Side-chain replacements in a nanobody against a Streptosporangiales peptidase M15A C-terminal domain-containing protein

Target: MPARLQHTDAALRLRKAGLRWTSSGGCADRHIRTCTSLEAVRSTTVASVIALRRRSDCPIVVTGGTEVGHAPGTYSHYAGYKLDIKPNRCINRYIRRNNSLQGVRGDGARLYGSSGTVYAREPDHWDILFH

Starting nanobody (both chains numbered sequentially): QVQLQESGGGLVQAGGSLRLSCTTSGLTFGYGAISWFRQAPGEEREFVGAIIWIINATDYADSVKGRFTISRDNAKNTFYLQMNSLKTEDTAVYYCAAGDYDGSRDSTRYKYWGQGTQVTVSS

Backbone model:
Amino acid sequence: MPARLQHTDAALRLRKAGLRWTSSGGCADRHIRTCTSLEAVRSTTVASVIALRRRSDCPIVVTGGTEVGHAPGTYSHYAGYKLDIKPNRCINRYIRRNNSLQGVRGDGARLYGSSGTVYAREPDHWDILFH
Amino acid sequence: QVQLQESGGGLVQAGGSLRLSCTTSGLTFGYGAISWFRQAPGEEREFVGAIIWIINATDYADSVKGRFTISRDNAKNTFYLQMNSLKTEDTAVYYCAAGDYDGSRDSTRYKYWGQGTQVTVSS
């Protein structure tokens, strides 16, 4: 099983790799839905978003992690499998050019992806599942 | 729009094996999880296991771990529940269901359901 990271360790890994994280609530408390927390995130989830940064050479800002307020499930945000990232022209183009549209989720989000990764385009972010 | 049909149920002795099938039509990434639930008379539906087929990941209830395996065929229209080392407490109607790729164990999170297939395990 992959290691589960403390928020500060995960955030440091992102920073060292040139990624940022932000919170609309200005906080990292996992128990507050407006925070952005990386507490208990899988080490492989962090490694995967770093790999996305390196492959795409796009700015990546993490805006959602393991905090409460996301849909439940075995492969959920809270379970440490998903990250939200801020949309931007670079990353939007990269995801769409490198993945085909595979379907639409029940709430209308367009789904792009390949084996092990699903990119859901939501109004204010990409909700990304890293298996 | 999504349709599911279970098959393969029947009578089997304790310690035996049985494979259930869930034949699907209309399945898209939007319904990225196929889950098996079971229900004995007078009981609530119980989660058995799920496959998040869009990422090829599985999850199992503790009561069936190591005995049951979920898989998908190469044509990607049929899912299987392989049940080994069956116990009398596995007796139930088994249902397959399609839902969001979150892989929730909560049956209320699944929109499309098959009709069920009876599994009876005799001592």

All structures and binding outcomes were computed rather than measured.

Design 1 combined Ile55→Thr in CDR2 with Asp100→Glu and Asp102→His in CDR3, and predicted binding weakened. Neither it nor its parent, the starting nanobody, could be placed reliably on the target, so contacts offered no explanation.

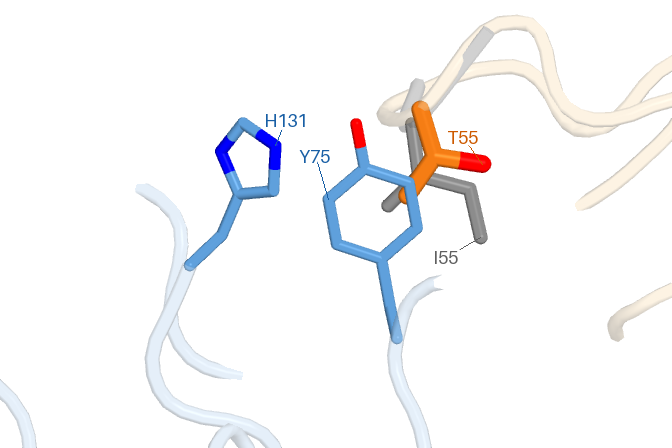
Ile55→Thr near target Tyr75 and His131, with the parent overlaid on the variant's pose (old side chain gray, new orange, target residues blue). Throughout, dashed lines are the polar contacts of just the one model drawn; some don't hold up in repeat predictions, and the text doesn't count them.

The variant with Ala57→Ile in CDR2 and Asp102→Phe and Arg105→Thr in CDR3 was modelled as a weaker binder. It shed two charges and added hydrophobic bulk, but its placement remained uncertain.

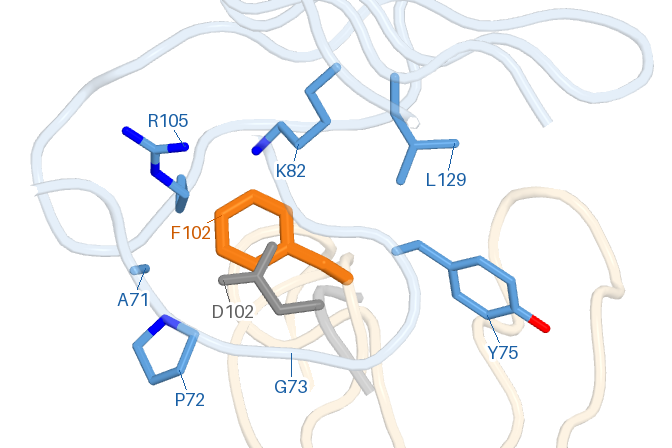
Asp102→Phe near target Tyr75, Lys82 and Arg105.

Incorporating Ile52→Leu in CDR2 with Gly99→Ser and Arg109→Asp in CDR3 reduced predicted affinity. Without a dependable complex, the effect of the charge reversal could not be traced.

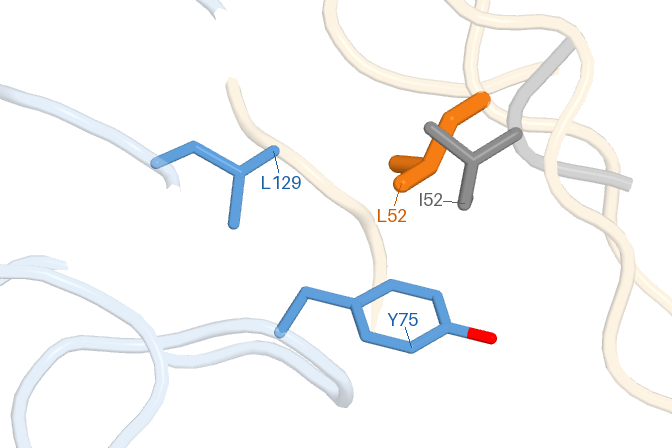
Ile52→Leu near target Tyr75 and Leu129.

With Asp59→Trp in CDR2 and Asp102→Glu and Gly103→Leu in CDR3, the nanobody was expected to bind less tightly. These larger residues produced no well-defined binding mode.

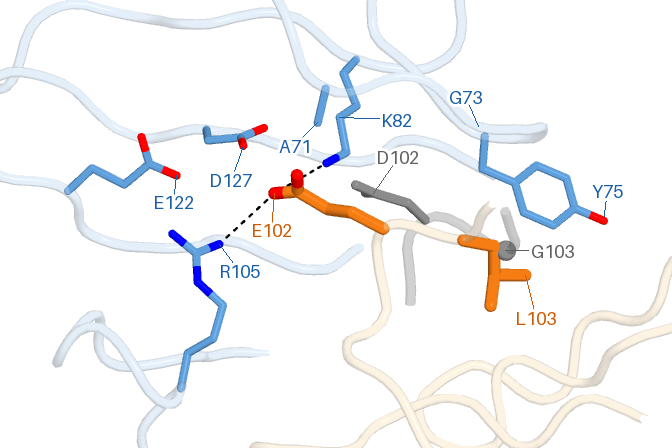
Asp102→Glu and Gly103→Leu near target Tyr75, Lys82 and Arg105.

Following Tyr101→Trp, Gly103→Leu and Ser104→Leu, the target was predicted to be bound less well than by the parent. A bulkier, more hydrophobic CDR3 still left the orientation unresolved.

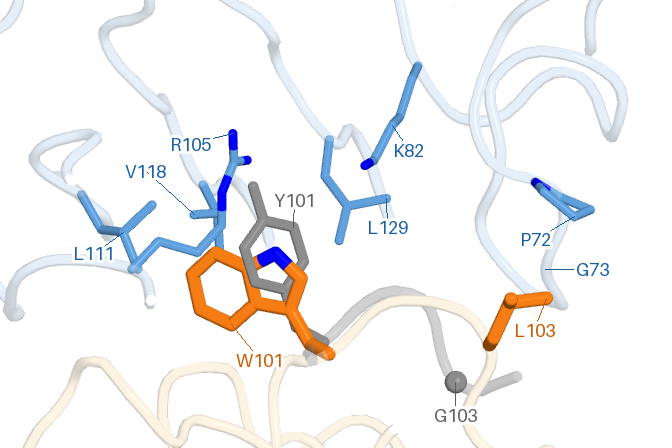
Tyr101→Trp and Gly103→Leu near target Lys82, Arg105 and Leu111.

When the nanobody took on Thr58→His and Asp59→Ser in CDR2 and Tyr101→Asp in CDR3, predicted binding improved, making this the parent. A well-defined complex appeared for the first time. Binder Asp101 formed salt bridges with target Lys82 and Arg105 and rested against Leu111, despite the like charge of target Asp127 nearby. Binder His58 made a backbone hydrogen bond to target Tyr75, and binder Ser59 lay against target Thr74. The carboxylate plausibly suited the basic patch, although no replacement was tested alone.

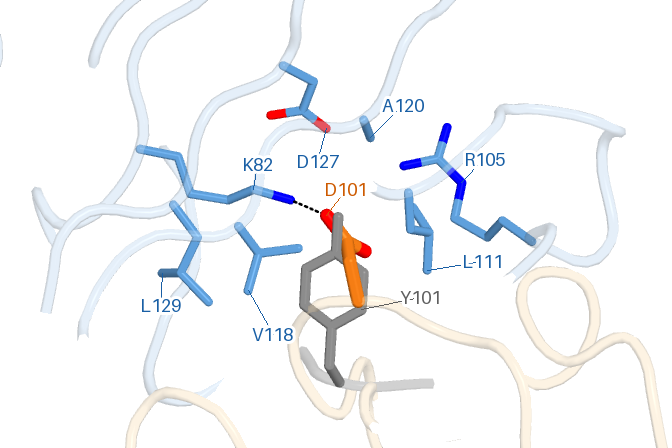
Tyr101→Asp near target Lys82, Arg105, Leu111 and Asp127.

For Gly99→Ala, Asp102→Tyr and Tyr112→Phe in CDR3, computed binding weakened greatly, and reliable placement was lost. In the parent, Asp102 formed a salt bridge with target Lys82, which a neutral tyrosine could not retain. Binder Gly99 and Tyr112 had only grazed the target around Val104, though their replacement may also have mattered.

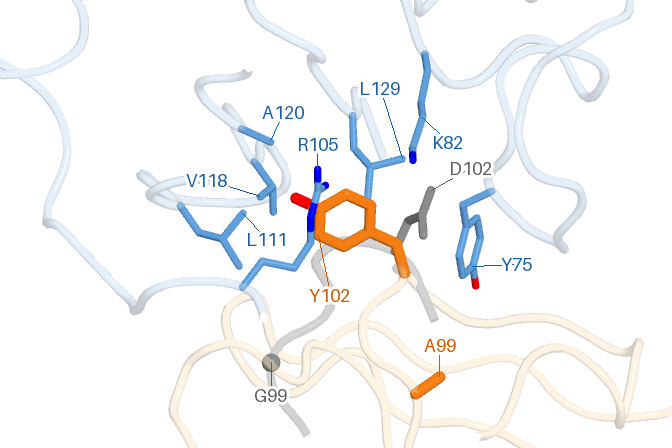
Asp102→Tyr and Gly99→Ala near target Lys82, Arg105 and Leu111.

The variant with Ile54→Met in CDR2 and Asp100→Gly and Thr108→Arg in CDR3 was modelled as a stronger binder and became the parent. The flexible Met54 kept isoleucine's contacts with target Gly113 and Val118 but exchanged Gln102 for Ser114. Binder position 100 still brushed target Arg105, and now Leu111, while position 108 brushed target Gly106, and now Asp107. Elsewhere, binder Arg109 gained a salt bridge with target Asp127, and binder Lys111 lost its packing against target Gly106. A small adjustment of CDR3 may therefore have contributed.

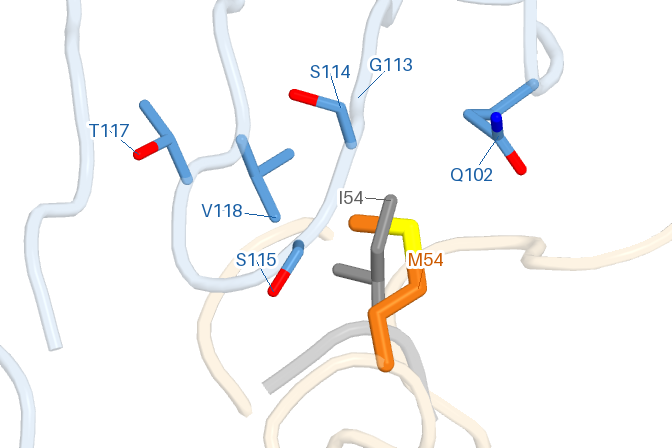
Ile54→Met near target Gln102, Gly113, Ser114 and Val118.

Incorporating Phe29→Thr in CDR1, Trp53→Thr in CDR2 and Gly99→Ser in CDR3 raised predicted affinity, and all were carried forward. Where glycine had made only glancing contacts, Ser99 hydrogen-bonded to the backbone of target Val104, a plausible source of the gain. Neither threonine contacted the target steadily, although binder Phe29 had grazed target Gln102. Ser99 had also appeared in design 3, so any benefit probably depended on the accompanying residues.

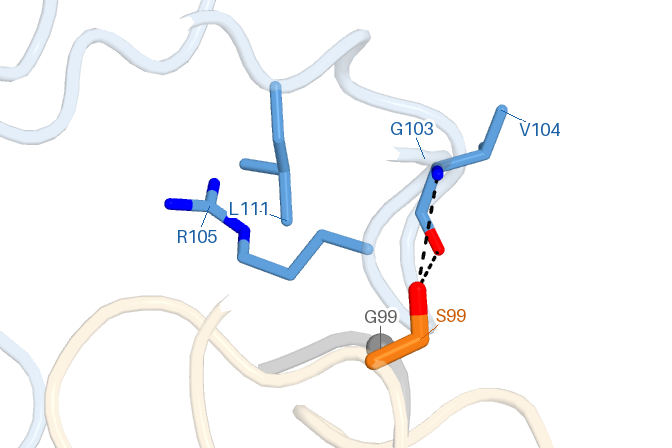
Gly99→Ser near target Gly103, Val104, Arg105 and Leu111.

With Tyr31→Thr in CDR1 and Ser104→Arg and Arg105→Ala in CDR3, the nanobody was expected to bind far less tightly, and its orientation became uncertain. The parent's Tyr31 lay against target Gln102 and Gly103, while binder Ser104 and Arg105 hydrogen-bonded to the backbone of target Pro72. Losing the ring or enlarging the serine seemed the likelier causes, since position 105 bonded through its main chain.

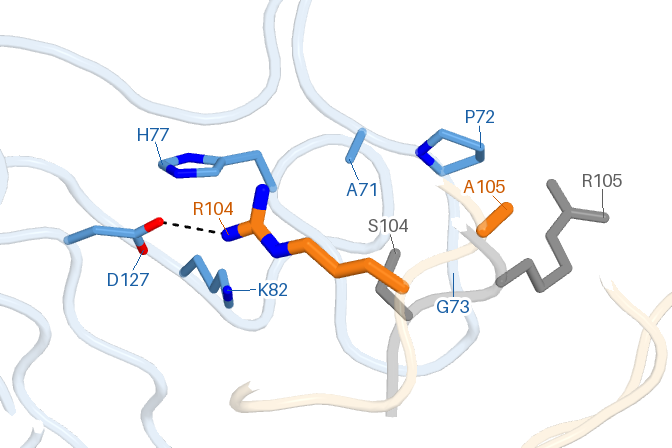
Ser104→Arg and Arg105→Ala near target Ala71, Pro72 and Gly73.

Following Ser99→Gly, Arg105→Phe and Tyr110→Trp in CDR3, the target was predicted to be bound about as well as by the parent, which was retained. The serine's hydrogen bond to target Val104 disappeared, while binder Phe105 kept the main-chain bond and added packing against target Pro72 and Gly73. Binder Trp110, like tyrosine, only skimmed target Gly106, against which binder Lys111 now packed. Gains and losses may have cancelled.

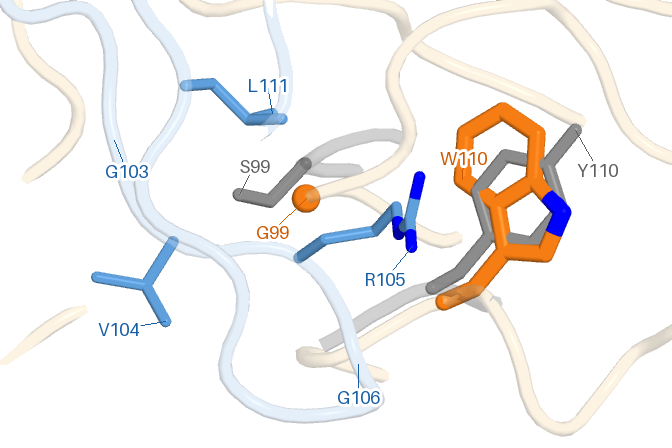
Ser99→Gly and Tyr110→Trp near target Val104, Arg105 and Gly106.

When the nanobody took on Tyr31→Leu in CDR1 and Asp101→Glu and Lys111→Thr in CDR3, the predicted result was a large loss of binding, with no dependable complex. Glutamate kept the charge, but its extra methylene may have fitted poorly beside target Lys82 and Arg105. The packing of binder Tyr31 against target Gln102 and Gly103, or of binder Lys111 against target Val104, could equally have suffered.

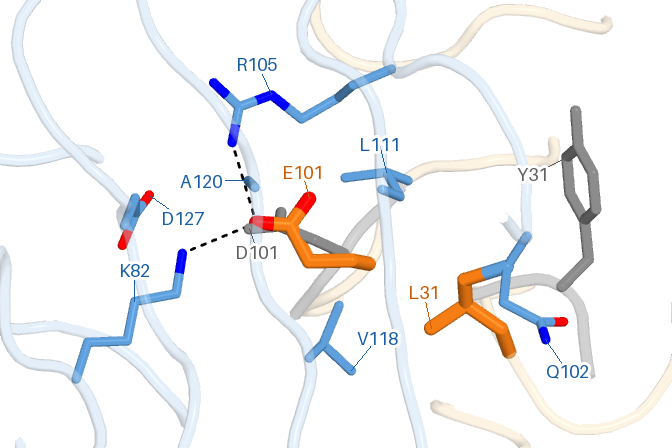
Asp101→Glu and Tyr31→Leu near target Lys82, Gln102 and Arg105.

For Ser99→Arg, Arg105→Lys and Lys111→His, computed binding weakened sharply, and the complex became ill-defined. The parent's Ser99 and Lys111 both engaged target Val104, and a long cation at 99 may have been crowded there or repelled by target Arg105. Binder Lys105 could in principle have kept the main-chain bond to target Pro72.

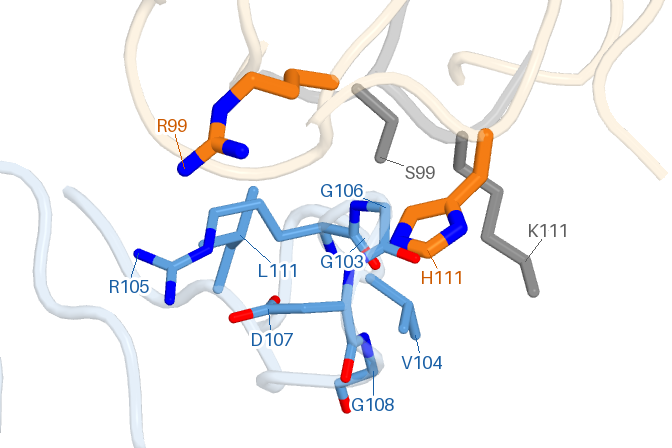
Ser99→Arg and Lys111→His, overlaid on the parent's pose, near target Val104, Arg105 and Gly106.

The variant with Thr29→Phe and Gly32→Ile in CDR1 and Arg105→Phe in CDR3 was modelled as a stronger binder and became the parent. Ile32 packed against target Gln102 and Leu111, where glycine had made no lasting contact. Binder Phe105 again preserved the bond to target Pro72 while covering Pro72 and Gly73. The restored Phe29 made no steady contact, so added nonpolar packing at 32 and 105 was the likeliest explanation.

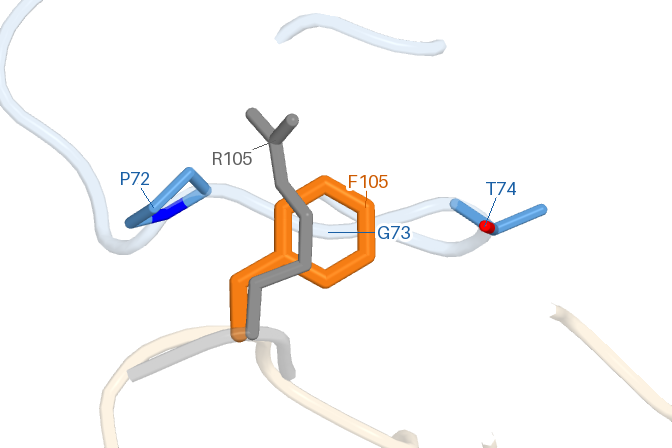
Arg105→Phe near target Pro72, Gly73 and Thr74.

Incorporating Tyr31→Leu, Ser99→Glu and Asp102→Gln greatly reduced predicted affinity and left the placement uncertain. Glutamine lacked the charge for the salt bridge to target Lys82, and glutamate could not donate serine's hydrogen bond at target Val104. Binder Tyr31 had only grazed target Gln102 in this parent, making its part less clear.

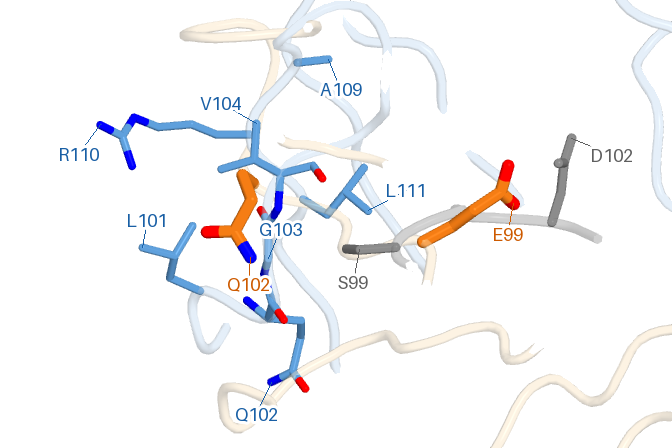
Ser99→Glu and Asp102→Gln, overlaid on the parent's pose, with target Gln102, Val104 and Leu111.

With Asp102→Tyr, Asp106→Glu and Arg109→His in CDR3, the nanobody was expected to bind much less tightly and could not be placed reliably. The parent's Asp102 and Arg109 had formed salt bridges with target Lys82 and Asp127, respectively, and tyrosine and a mostly neutral histidine probably sustained neither. Binder Asp106 had merely brushed target Pro72.

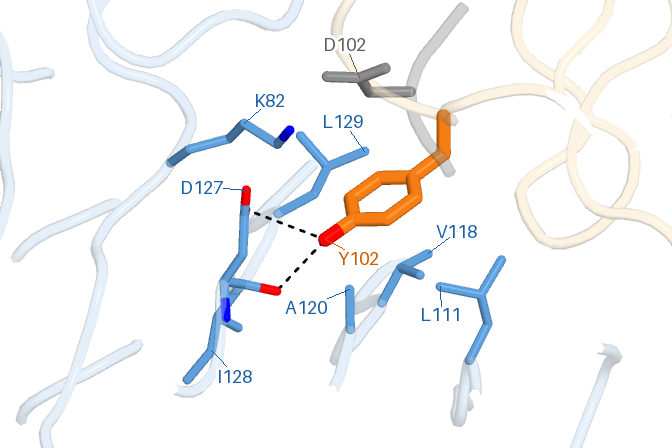
Asp102→Tyr near target Lys82, Leu111 and Asp127.

Following Ile55→Arg, Ser59→Ile and Ser99→Lys, the target was predicted to be bound far less well than by the parent, with no clear binding mode. The parent's Ile55 lay against target Gly116 and His131, and binder Ser59 against target Thr74, where added charge or bulk may have fitted badly. Lysine at 99 was probably too long to reproduce serine's bond to target Val104.

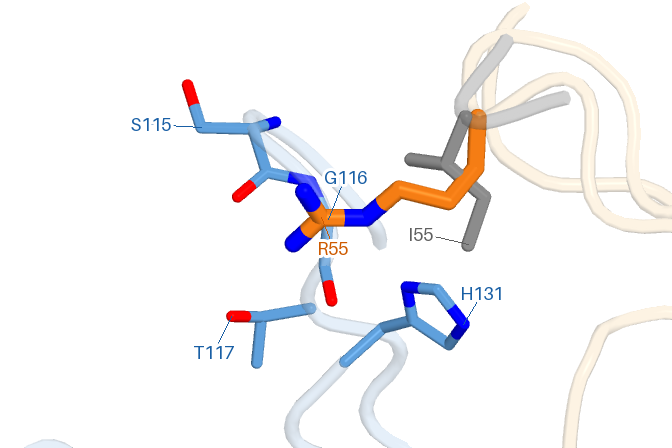
Ile55→Arg, overlaid on the parent's pose, near target Gly116 and His131.

Design 14 was the best overall and was predicted to bind far better than the starting nanobody, through a confidently modelled interface. It carried Gly32→Ile, Trp53→Thr, Ile54→Met, Thr58→His, Asp59→Ser, Gly99→Ser, Asp100→Gly, Tyr101→Asp, Arg105→Phe and Thr108→Arg.

Final sequence: QVQLQESGGGLVQAGGSLRLSCTTSGLTFGYIAISWFRQAPGEEREFVGAIITMINAHSYADSVKGRFTISRDNAKNTFYLQMNSLKTEDTAVYYCAASGDDGSFDSRRYKYWGQGTQVTVSS

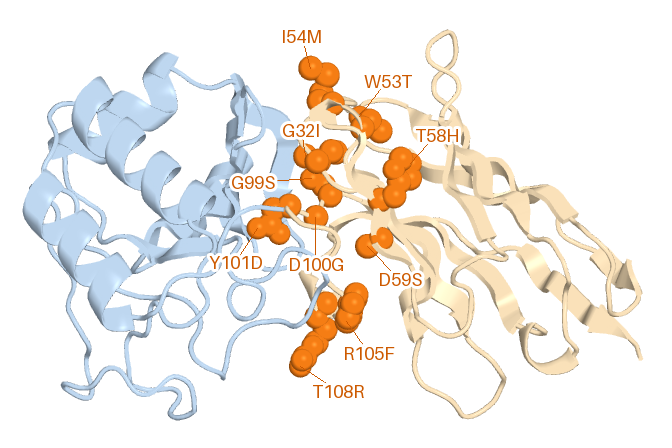
The final complex, with the target pale blue, the binder pale orange and side chains that differ from the start as orange spheres.

The predictions favored a charge-matched CDR3, with Asp101 facing target Lys82 and Arg105, binder Asp102 facing target Lys82, and binder Arg109 facing target Asp127. Small hydroxyl side chains at binder 99 and 104 suited the target backbone at Val104 and Pro72. Nonpolar packing was favored around this polar center, from binder Ile32 at target Gln102 and Leu111 and from binder Phe105 at target Pro72 and Gly73. In CDR2, nonpolar Ile55 and Ala57 met target His131, while binder His58 and the small Ser59 engaged target Tyr75 and Thr74. The predictions disfavored designs that placed long charged residues at binder 99, lengthened Asp101, neutralized Asp102 or Arg109, or removed the Tyr31 ring. Because replacements were always made in groups, each of these preferences remained an inference.